Designing a nanobody against CbiX3

The target is the CbiX3 protein of Candidatus Methanoplasma termitum.

Target sequence: MKKGIMIIGHGSRYNYNKWVMEEQKKRLEGKGFRNVYIGFNETTYPLVEDVLEDMVKDGIDHVVAIPFFIACGLHIMRDIPEKLGMPHGANKASVKKKGKNIFIELW

Starting nanobody, numbered sequentially along the chain: QVQLVESGGGLVQPRGSLRLSCAASGFVSGIIAISWYRQAPGKEREMVSTILVGGGLTNYSDSVKGRFTISRDNAKNTVYLHMNSLKPEDTAVYYCNAFYGDEDPWGQGTQVTVSS

A model of the two together, with the target as the first chain:
Amino acid sequence: MKKGIMIIGHGSRYNYNKWVMEEQKKRLEGKGFRNVYIGFNETTYPLVEDVLEDMVKDGIDHVVAIPFFIACGLHIMRDIPEKLGMPHGANKASVKKKGKNIFIELW
Amino acid sequence: QVQLVESGGGLVQPRGSLRLSCAASGFVSGIIAISWYRQAPGKEREMVSTILVGGGLTNYSDSVKGRFTISRDNAKNTVYLHMNSLKPEDTAVYYCNAFYGDEDPWGQGTQVTVSS
């Protein structure tokens, strides 16, 4: 059983969003968390669906996904469950990715 | 703005127990994590334990693992540190700290003294 954190940025042409997300990752690491990944909803690499695959490959089976948005985008709140393979509107789900069951909690 | 107030510190005998509370107030919906740190006289402040507010994911320093438990009461916006099997080495001022947007606000601290 291996837990991981995915912090999720909006993903835009604003390059400073990537820098802000790296800073948030460092803050979580300073609090002792080791399995912190950064994903973006759209536009900016890496995308949340690709990050989820990387987490599965790294042996993560329980994902806590945390959206970090400077501006609240309503379409992002609808899109993220779908991109993670979760039922529409779900905050928690067990999903199958790359043949493995993982539990995802979305804030 | 978020404000944190610690309570529950005191004098306790070795192998005793205490429960510390960190009550959050103000704009609490933006808090991502609550941590306990401690600082003994002449030492640097060190992380003790952290809890992610929404996910319940926890972390502990090696020095307290198995003896301390961090927990959260969402209804009260309060995080607890349950300290068991206390040792003189646990004597310190205990601070709570929030991961909150661009800030890391701190409480004022609560003294824990473990004396033989």
């Amino acid at each position: 059983m291996k837990k991981g954190i995915m912090i999720i940025g909006h993903g835009s042409r604003y390059n400073y969003n990537k820098w802000v997300m790296e800073e948030q990752k460092k803050r979580l690491e300073g609090k002792g968390f080791r399995n912190v990944y950064i994903g973006f909803n759209e536009t900016t690499y890496p995308l949340v669906e690709d990050v989820l695959e990387d987490m599965v490959k790294d042996g993560i089976d329980h994902v806590v996904a945390i959206p970090f948005f400077i501006a609240c985008g309503l379409h992002i709140m609808r899109d993220i469950p779908e991109k993670l393979g979760m039922p529409h509107g779900a905050n928690k789900a067990s999903v199958k990715k790359k043949g493995k069951n993982i539990f995802i909690e979305l804030w | 703005q978020v404000q944190l107030v610690e309570s529950g510190g005191g004098l306790v005998q070795p192998r005793g127990s205490l429960r510390l509370s960190c009550a959050a107030s103000g704009f609490v919906s933006g808090i991502i994590a609550i941590s306990w740190y401690r600082q003994a006289p002449g030492k640097e402040r060190e992380m003790v334990s952290t809890i992610l507010v929404g996910g319940g994911l926890t972390n502990y320093s090696d020095s307290v693992k198995g003896r301390f438990t961090i927990s959260r009461d969402n209804a009260k916006n309060t995080v607890y540190l349950h300290m068991n099997s206390l040792k003189p080495e646990d004597t310190a001022v205990y601070y709570c700290n929030a991961f909150y947007g661009d800030e890391d606000p701190w409480g004022q601290g609560t003294q824990v003294t473990v004396s033989s």

Every structure and binding outcome here is a computed prediction, with no measurement behind it.

1. Does the nanobody bind worse after L52R? Yes, it is predicted to bind far worse. In CDR2, L52 rests against the target's I5 and F33, while the arginine variant has no reliable binding pose. This greasy patch probably cannot accommodate a charge. The starting design remains the running best.

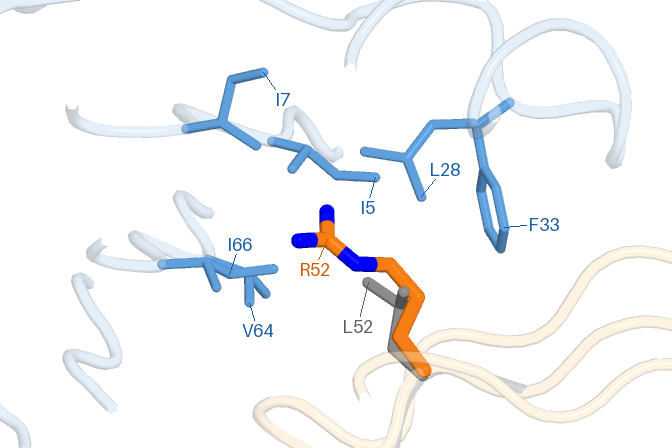
L52R overlaid on the earlier pose, with the old side chain gray, the new one orange and target residues, including I5 and F33, blue. The close-ups each come from a single predicted structure, whose polar contacts are dashed; the discussion ignores those that don't recur across predictions.

2. Does S35W damage binding? It does; predicted binding suffers badly. The small CDR1 serine hydrogen-bonds to the target's K31, and with tryptophan the complex cannot be modelled with confidence. The large ring likely lacks room there, so the serine stays.

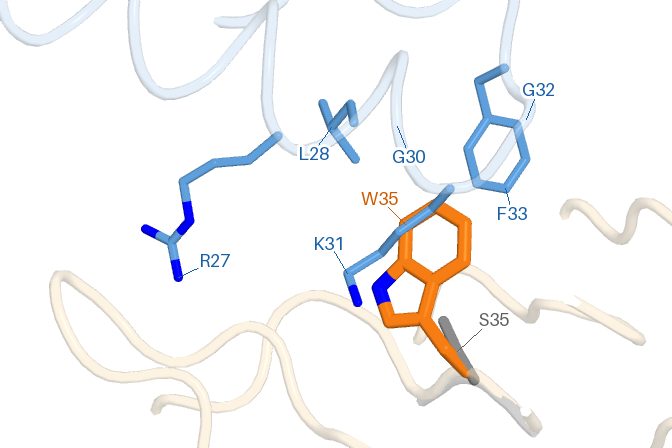
S35W overlaid on the earlier pose, near target K31, G32 and F33.

3. Gain, loss or no change from G55R? A predicted loss. This CDR2 glycine only grazes the target's V64, E105 and W107. Arginine might seem a natural partner for E105, but no dependable pose emerges, perhaps because it is too long for the site. The replacement is dropped.

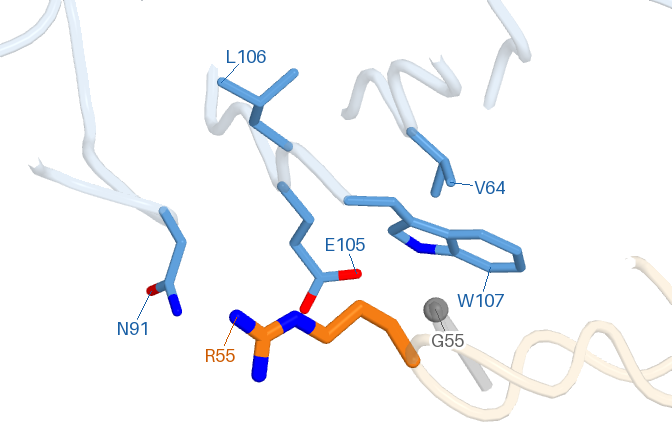
G55R with target V64, E105 and W107.

4. Is the variant with L52F and G54I a worse binder than the running best? Yes, far worse in the prediction. L52 contacts the target's I5 and F33, and G54 skims its W107; after both replacements, the pose is uncertain. Added bulk may crowd CDR2, though neither change can be blamed alone. Both are discarded.

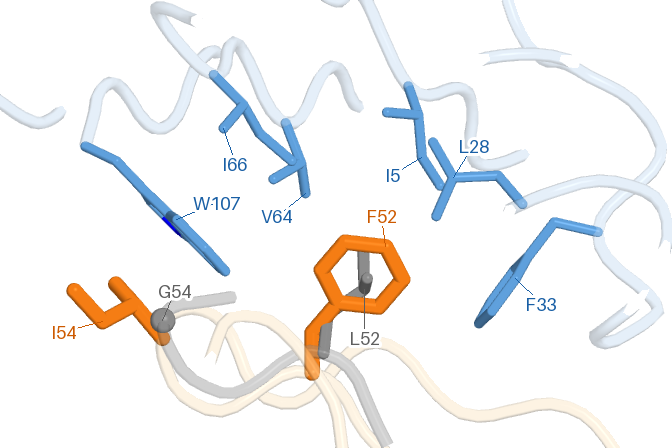
L52F and G54I with target I5, F33 and W107.

5. Do G54R and F99M together harm binding? They don't; predicted binding improves. Where glycine hardly reached the target, R54 lies against its I66 and W107 and hydrogen-bonds to the backbone of P67 and W107. In CDR3, M99 keeps phenylalanine's contacts with target Q24, R27, L28, K31 and F68. The binder's L52 also trades target F33 for I66. Arginine's reach is a plausible benefit, but the two effects cannot be separated. This variant becomes the running best.

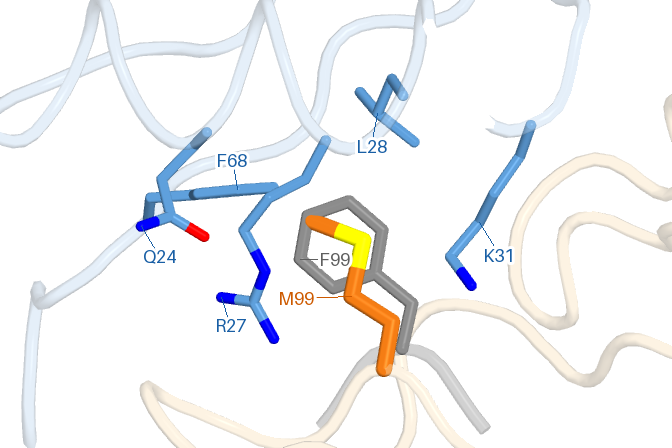
F99M with target Q24, R27, L28, K31 and F68.

6. Does V53T bring a gain, a loss or no change? Essentially no predicted change. This CDR2 valine has no lasting target contact, and the similarly shaped threonine just brushes the target's W107. The binder's I32 gains contact with W107 while R54 loses its hydrogen bonds to the target backbone, shifts that may offset each other. Valine is retained.

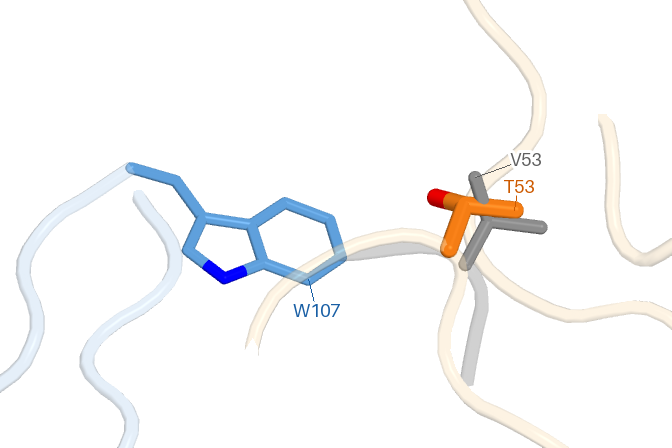
V53T beside target W107.

7. Is binding weaker after A33V than in the running best? No, it is predicted to be stronger. The CDR1 alanine makes no consistent contact, whereas valine reaches the target's K31 and F33, probably filling a small gap with nonpolar surface. The binder's I32 and L52 also pick up target W107, although R54 and N59 give up hydrogen bonds to the target backbone. A33V joins the running best.

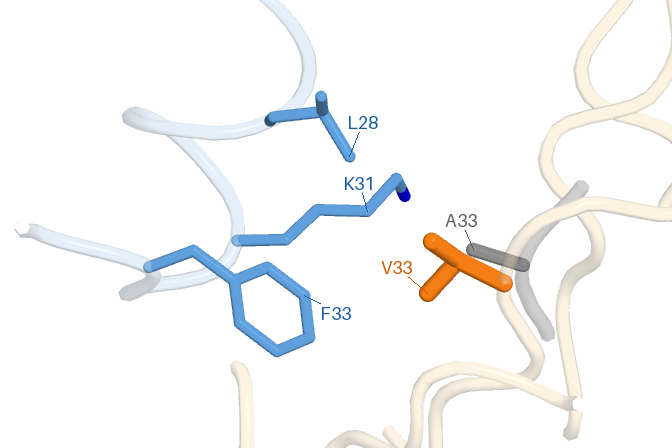
A33V with target L28, K31 and F33.

8. Does M99I hurt binding? It does; modelled binding suffers. In the running best, M99 nestles against the target's R27, L28 and F68, but isoleucine touches only R27 and K31. The binder's I32 and L52 also lose target W107, and new contacts from Y37 and R54 apparently fail to compensate. Branching near the backbone may keep isoleucine from reaching as far as methionine or phenylalanine. M99 stays.

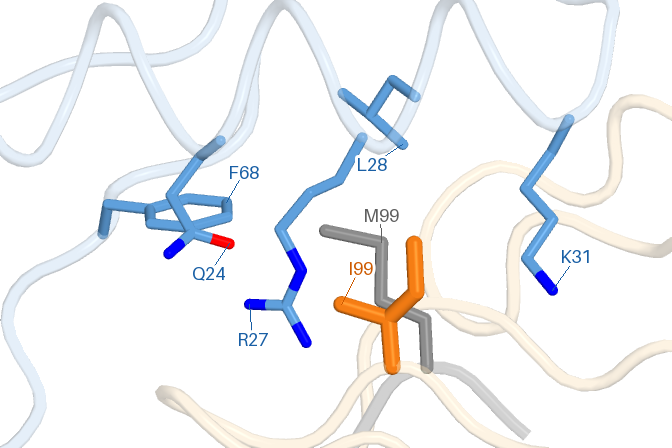
M99I with target R27, L28, K31 and F68.

9. Gain, loss or no change from G55Y? A large predicted loss. Tyrosine turns glycine's glancing contacts into packing against the target's K3, H62 and V64, with a hydrogen bond to H62. However, the binder's L57 loses target K3 and I5, and its V53 loses W107. The ring seems to make its contacts by displacing the rest of CDR2, and it is not kept.

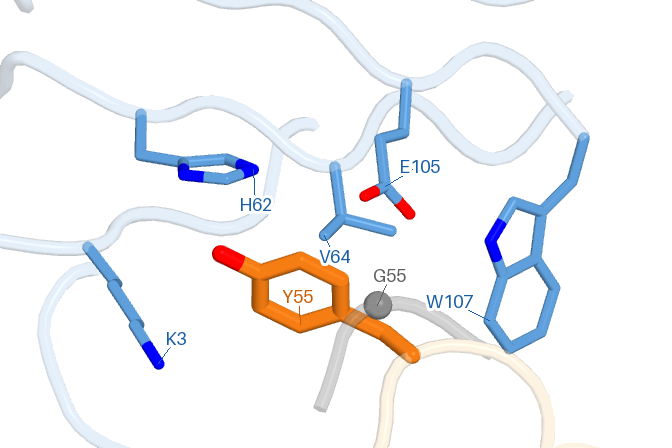
G55Y with target K3, H62 and V64.

10. Do I31W, S35R, G55T and G101R make a worse binder than the running best? Yes, the prediction is far worse. I31, S35 and G55 touch the target only lightly, while the G101 backbone hydrogen-bonds to its R27. The variant has no trustworthy pose. Every side chain grows, and the arginines add positive charge near target K31 and R27, but the cause cannot be isolated. None is carried forward.

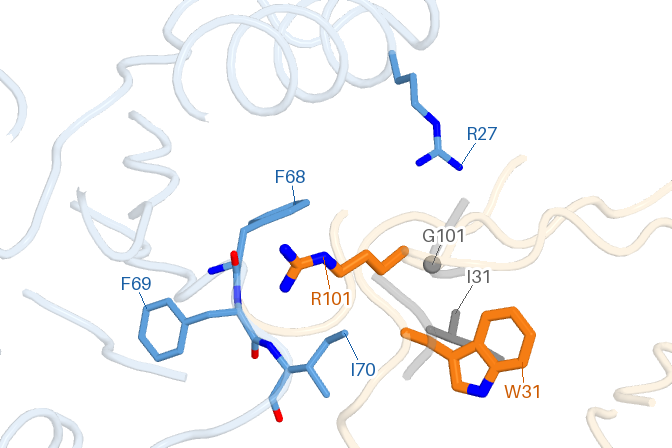
G101R and I31W overlaid on the earlier pose, near target R27, F68, F69 and I70.

11. Does combining G55S, G56D, L57V and D102L damage binding? It doesn't; computed binding improves. S55 replaces glycine's faint contacts, meeting the target's V64 and hydrogen-bonding to its E105 and W107. D56 has only slight contact with target K3, to which the glycine backbone hydrogen-bonded. V57 keeps target F33 but relinquishes K3, I5 and V64, and L102, like the aspartate before it, stays at the margin near target R27. The compact serine may be helping, though the credit belongs to the set. All four enter the running best.

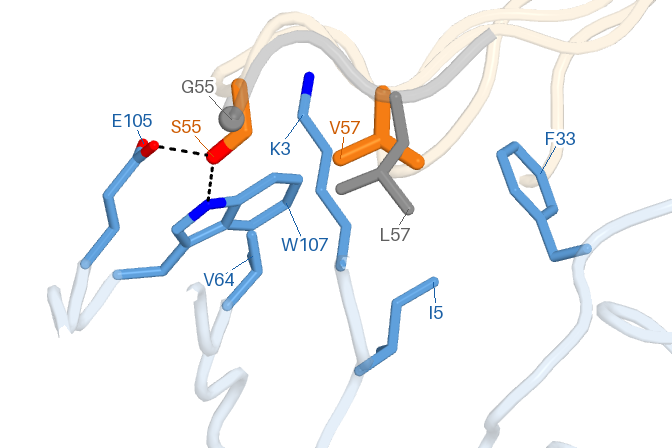
L57V and G55S with target K3, I5, F33, V64, E105 and W107.

12. Is I51A a gain, a loss or no change? A predicted gain. At this CDR2 position, isoleucine and alanine both scarcely touch the target's F33, so direct contacts do not explain it. The binder's V53 regains contact with target W107, hinting that the loop settles differently. The running best takes on I51A.

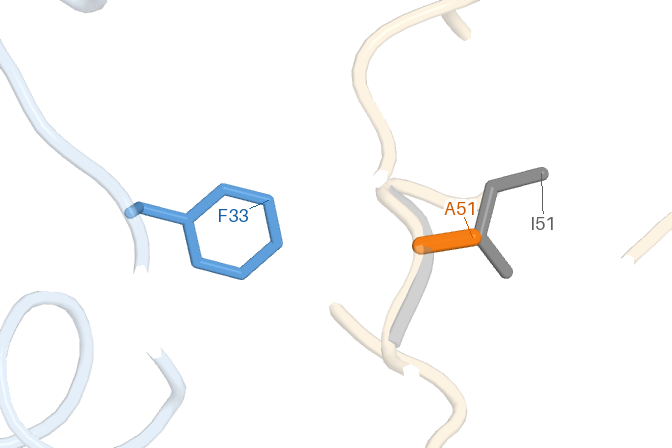
I51A beside target F33.

13. Does the nanobody bind worse after S55H than the running best does? Yes, it is expected to bind far worse. Histidine keeps serine's contact with the target's V64 and its hydrogen bond to E105, but not the bond to W107. The binder's D56 also loses its backbone bond to target K3, and N59 slips off target F33. As with arginine and tyrosine, size is the likely problem. Serine remains.

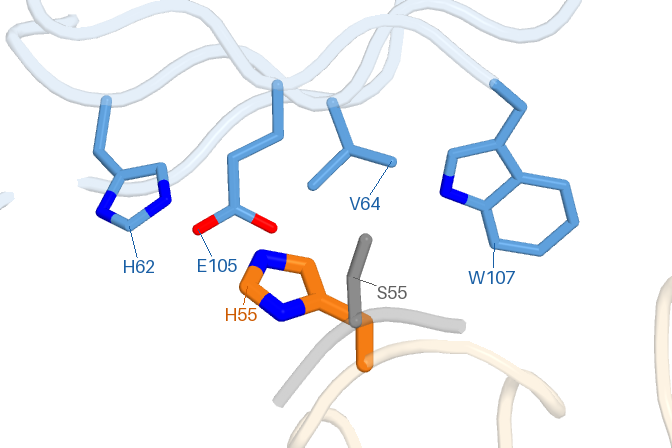
S55H with target V64, E105 and W107.

14. Is L52S harmful to binding? It is; predicted binding drops sharply. Leucine spans the target's I5, F33, V64 and W107, while serine reaches only W107. The binder's V53 and S55 lose their hold on W107 too, despite some new contacts elsewhere. A small polar side chain probably leaves the hydrophobic patch unfilled, so leucine stays.

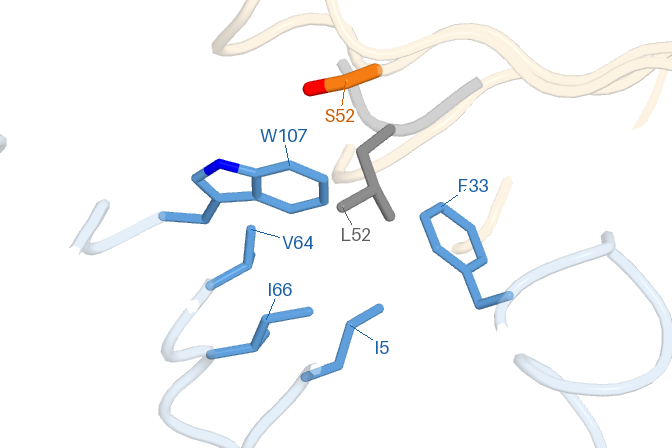
L52S with target I5, F33, V64 and W107.

15. Gain, loss or no change from N59I? No appreciable predicted change. Both side chains sit against the target's G32 and F33, but isoleucine cannot make asparagine's hydrogen bond to the G32 backbone. Packing may matter more here than that bond. The running best keeps N59.

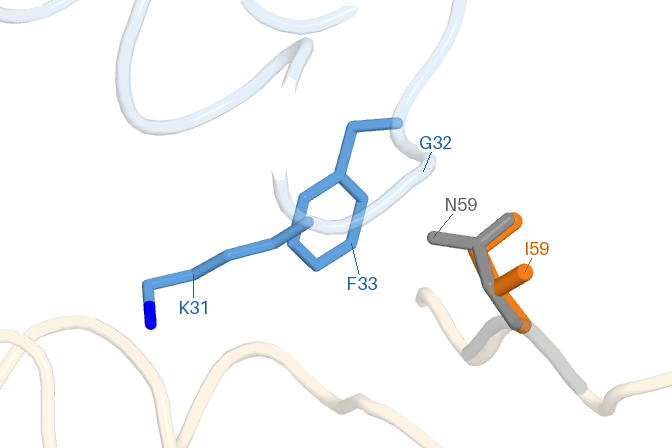
N59I with target K31, G32 and F33.

16. Does D104S leave a worse binder than the running best? No, it is predicted to bind about the same. The CDR3 aspartate forms a salt bridge with the target's R27, and serine substitutes a hydrogen bond. A neutral polar partner appears sufficient, but with no improvement, D104 stays.

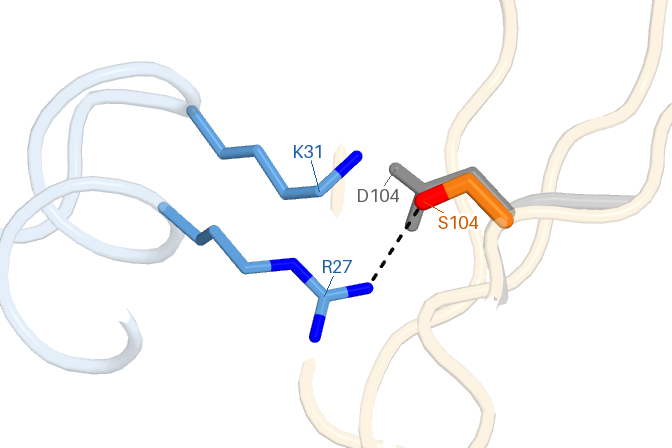
D104S with target R27 and K31.

The best design overall carries A33V, I51A, G54R, G55S, G56D, L57V, F99M and D102L. It has a confidently modelled interface and is predicted to bind far better than the starting nanobody.

Final sequence: QVQLVESGGGLVQPRGSLRLSCAASGFVSGIIVISWYRQAPGKEREMVSTALVRSDVTNYSDSVKGRFTISRDNAKNTVYLHMNSLKPEDTAVYYCNAMYGLEDPWGQGTQVTVSS

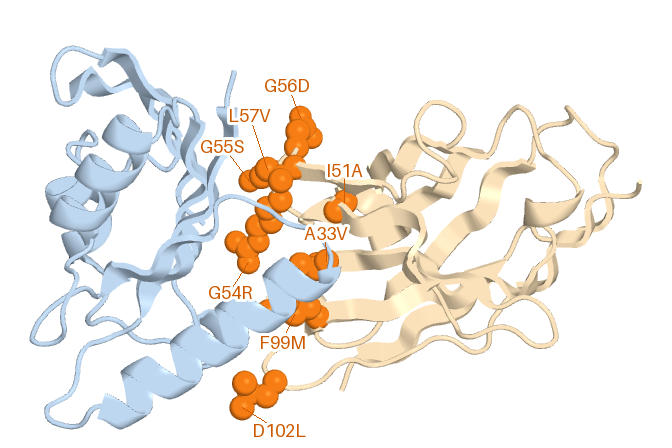
The whole final complex, with the target pale blue, the binder pale orange and side chains that differ from the start shown as orange spheres.

What does this target want from a binder? The predictions favor well-fitted nonpolar side chains over its hydrophobic surface: leucine at binder position 52 against target I5, F33, V64 and W107, valine at 33 against K31 and F33, and methionine rather than isoleucine at 99 against L28 and F68. The binder's I32, V53 and R54 surround target W107. Position 55 appears to need a small residue, with serine able to hydrogen-bond to target E105 and W107, and alanine is preferred to isoleucine at 51.

Along the target's helix, R27 takes hydrogen bonds from the backbone of binder G101 and E103 and accepts either aspartate or serine at 104, while K31 pairs with binder N97. Binder position 59 tolerates asparagine or isoleucine. The predictions argue against a charged or small polar residue at 52, tryptophan at 35, and large side chains at 55, even when these make new contacts of their own.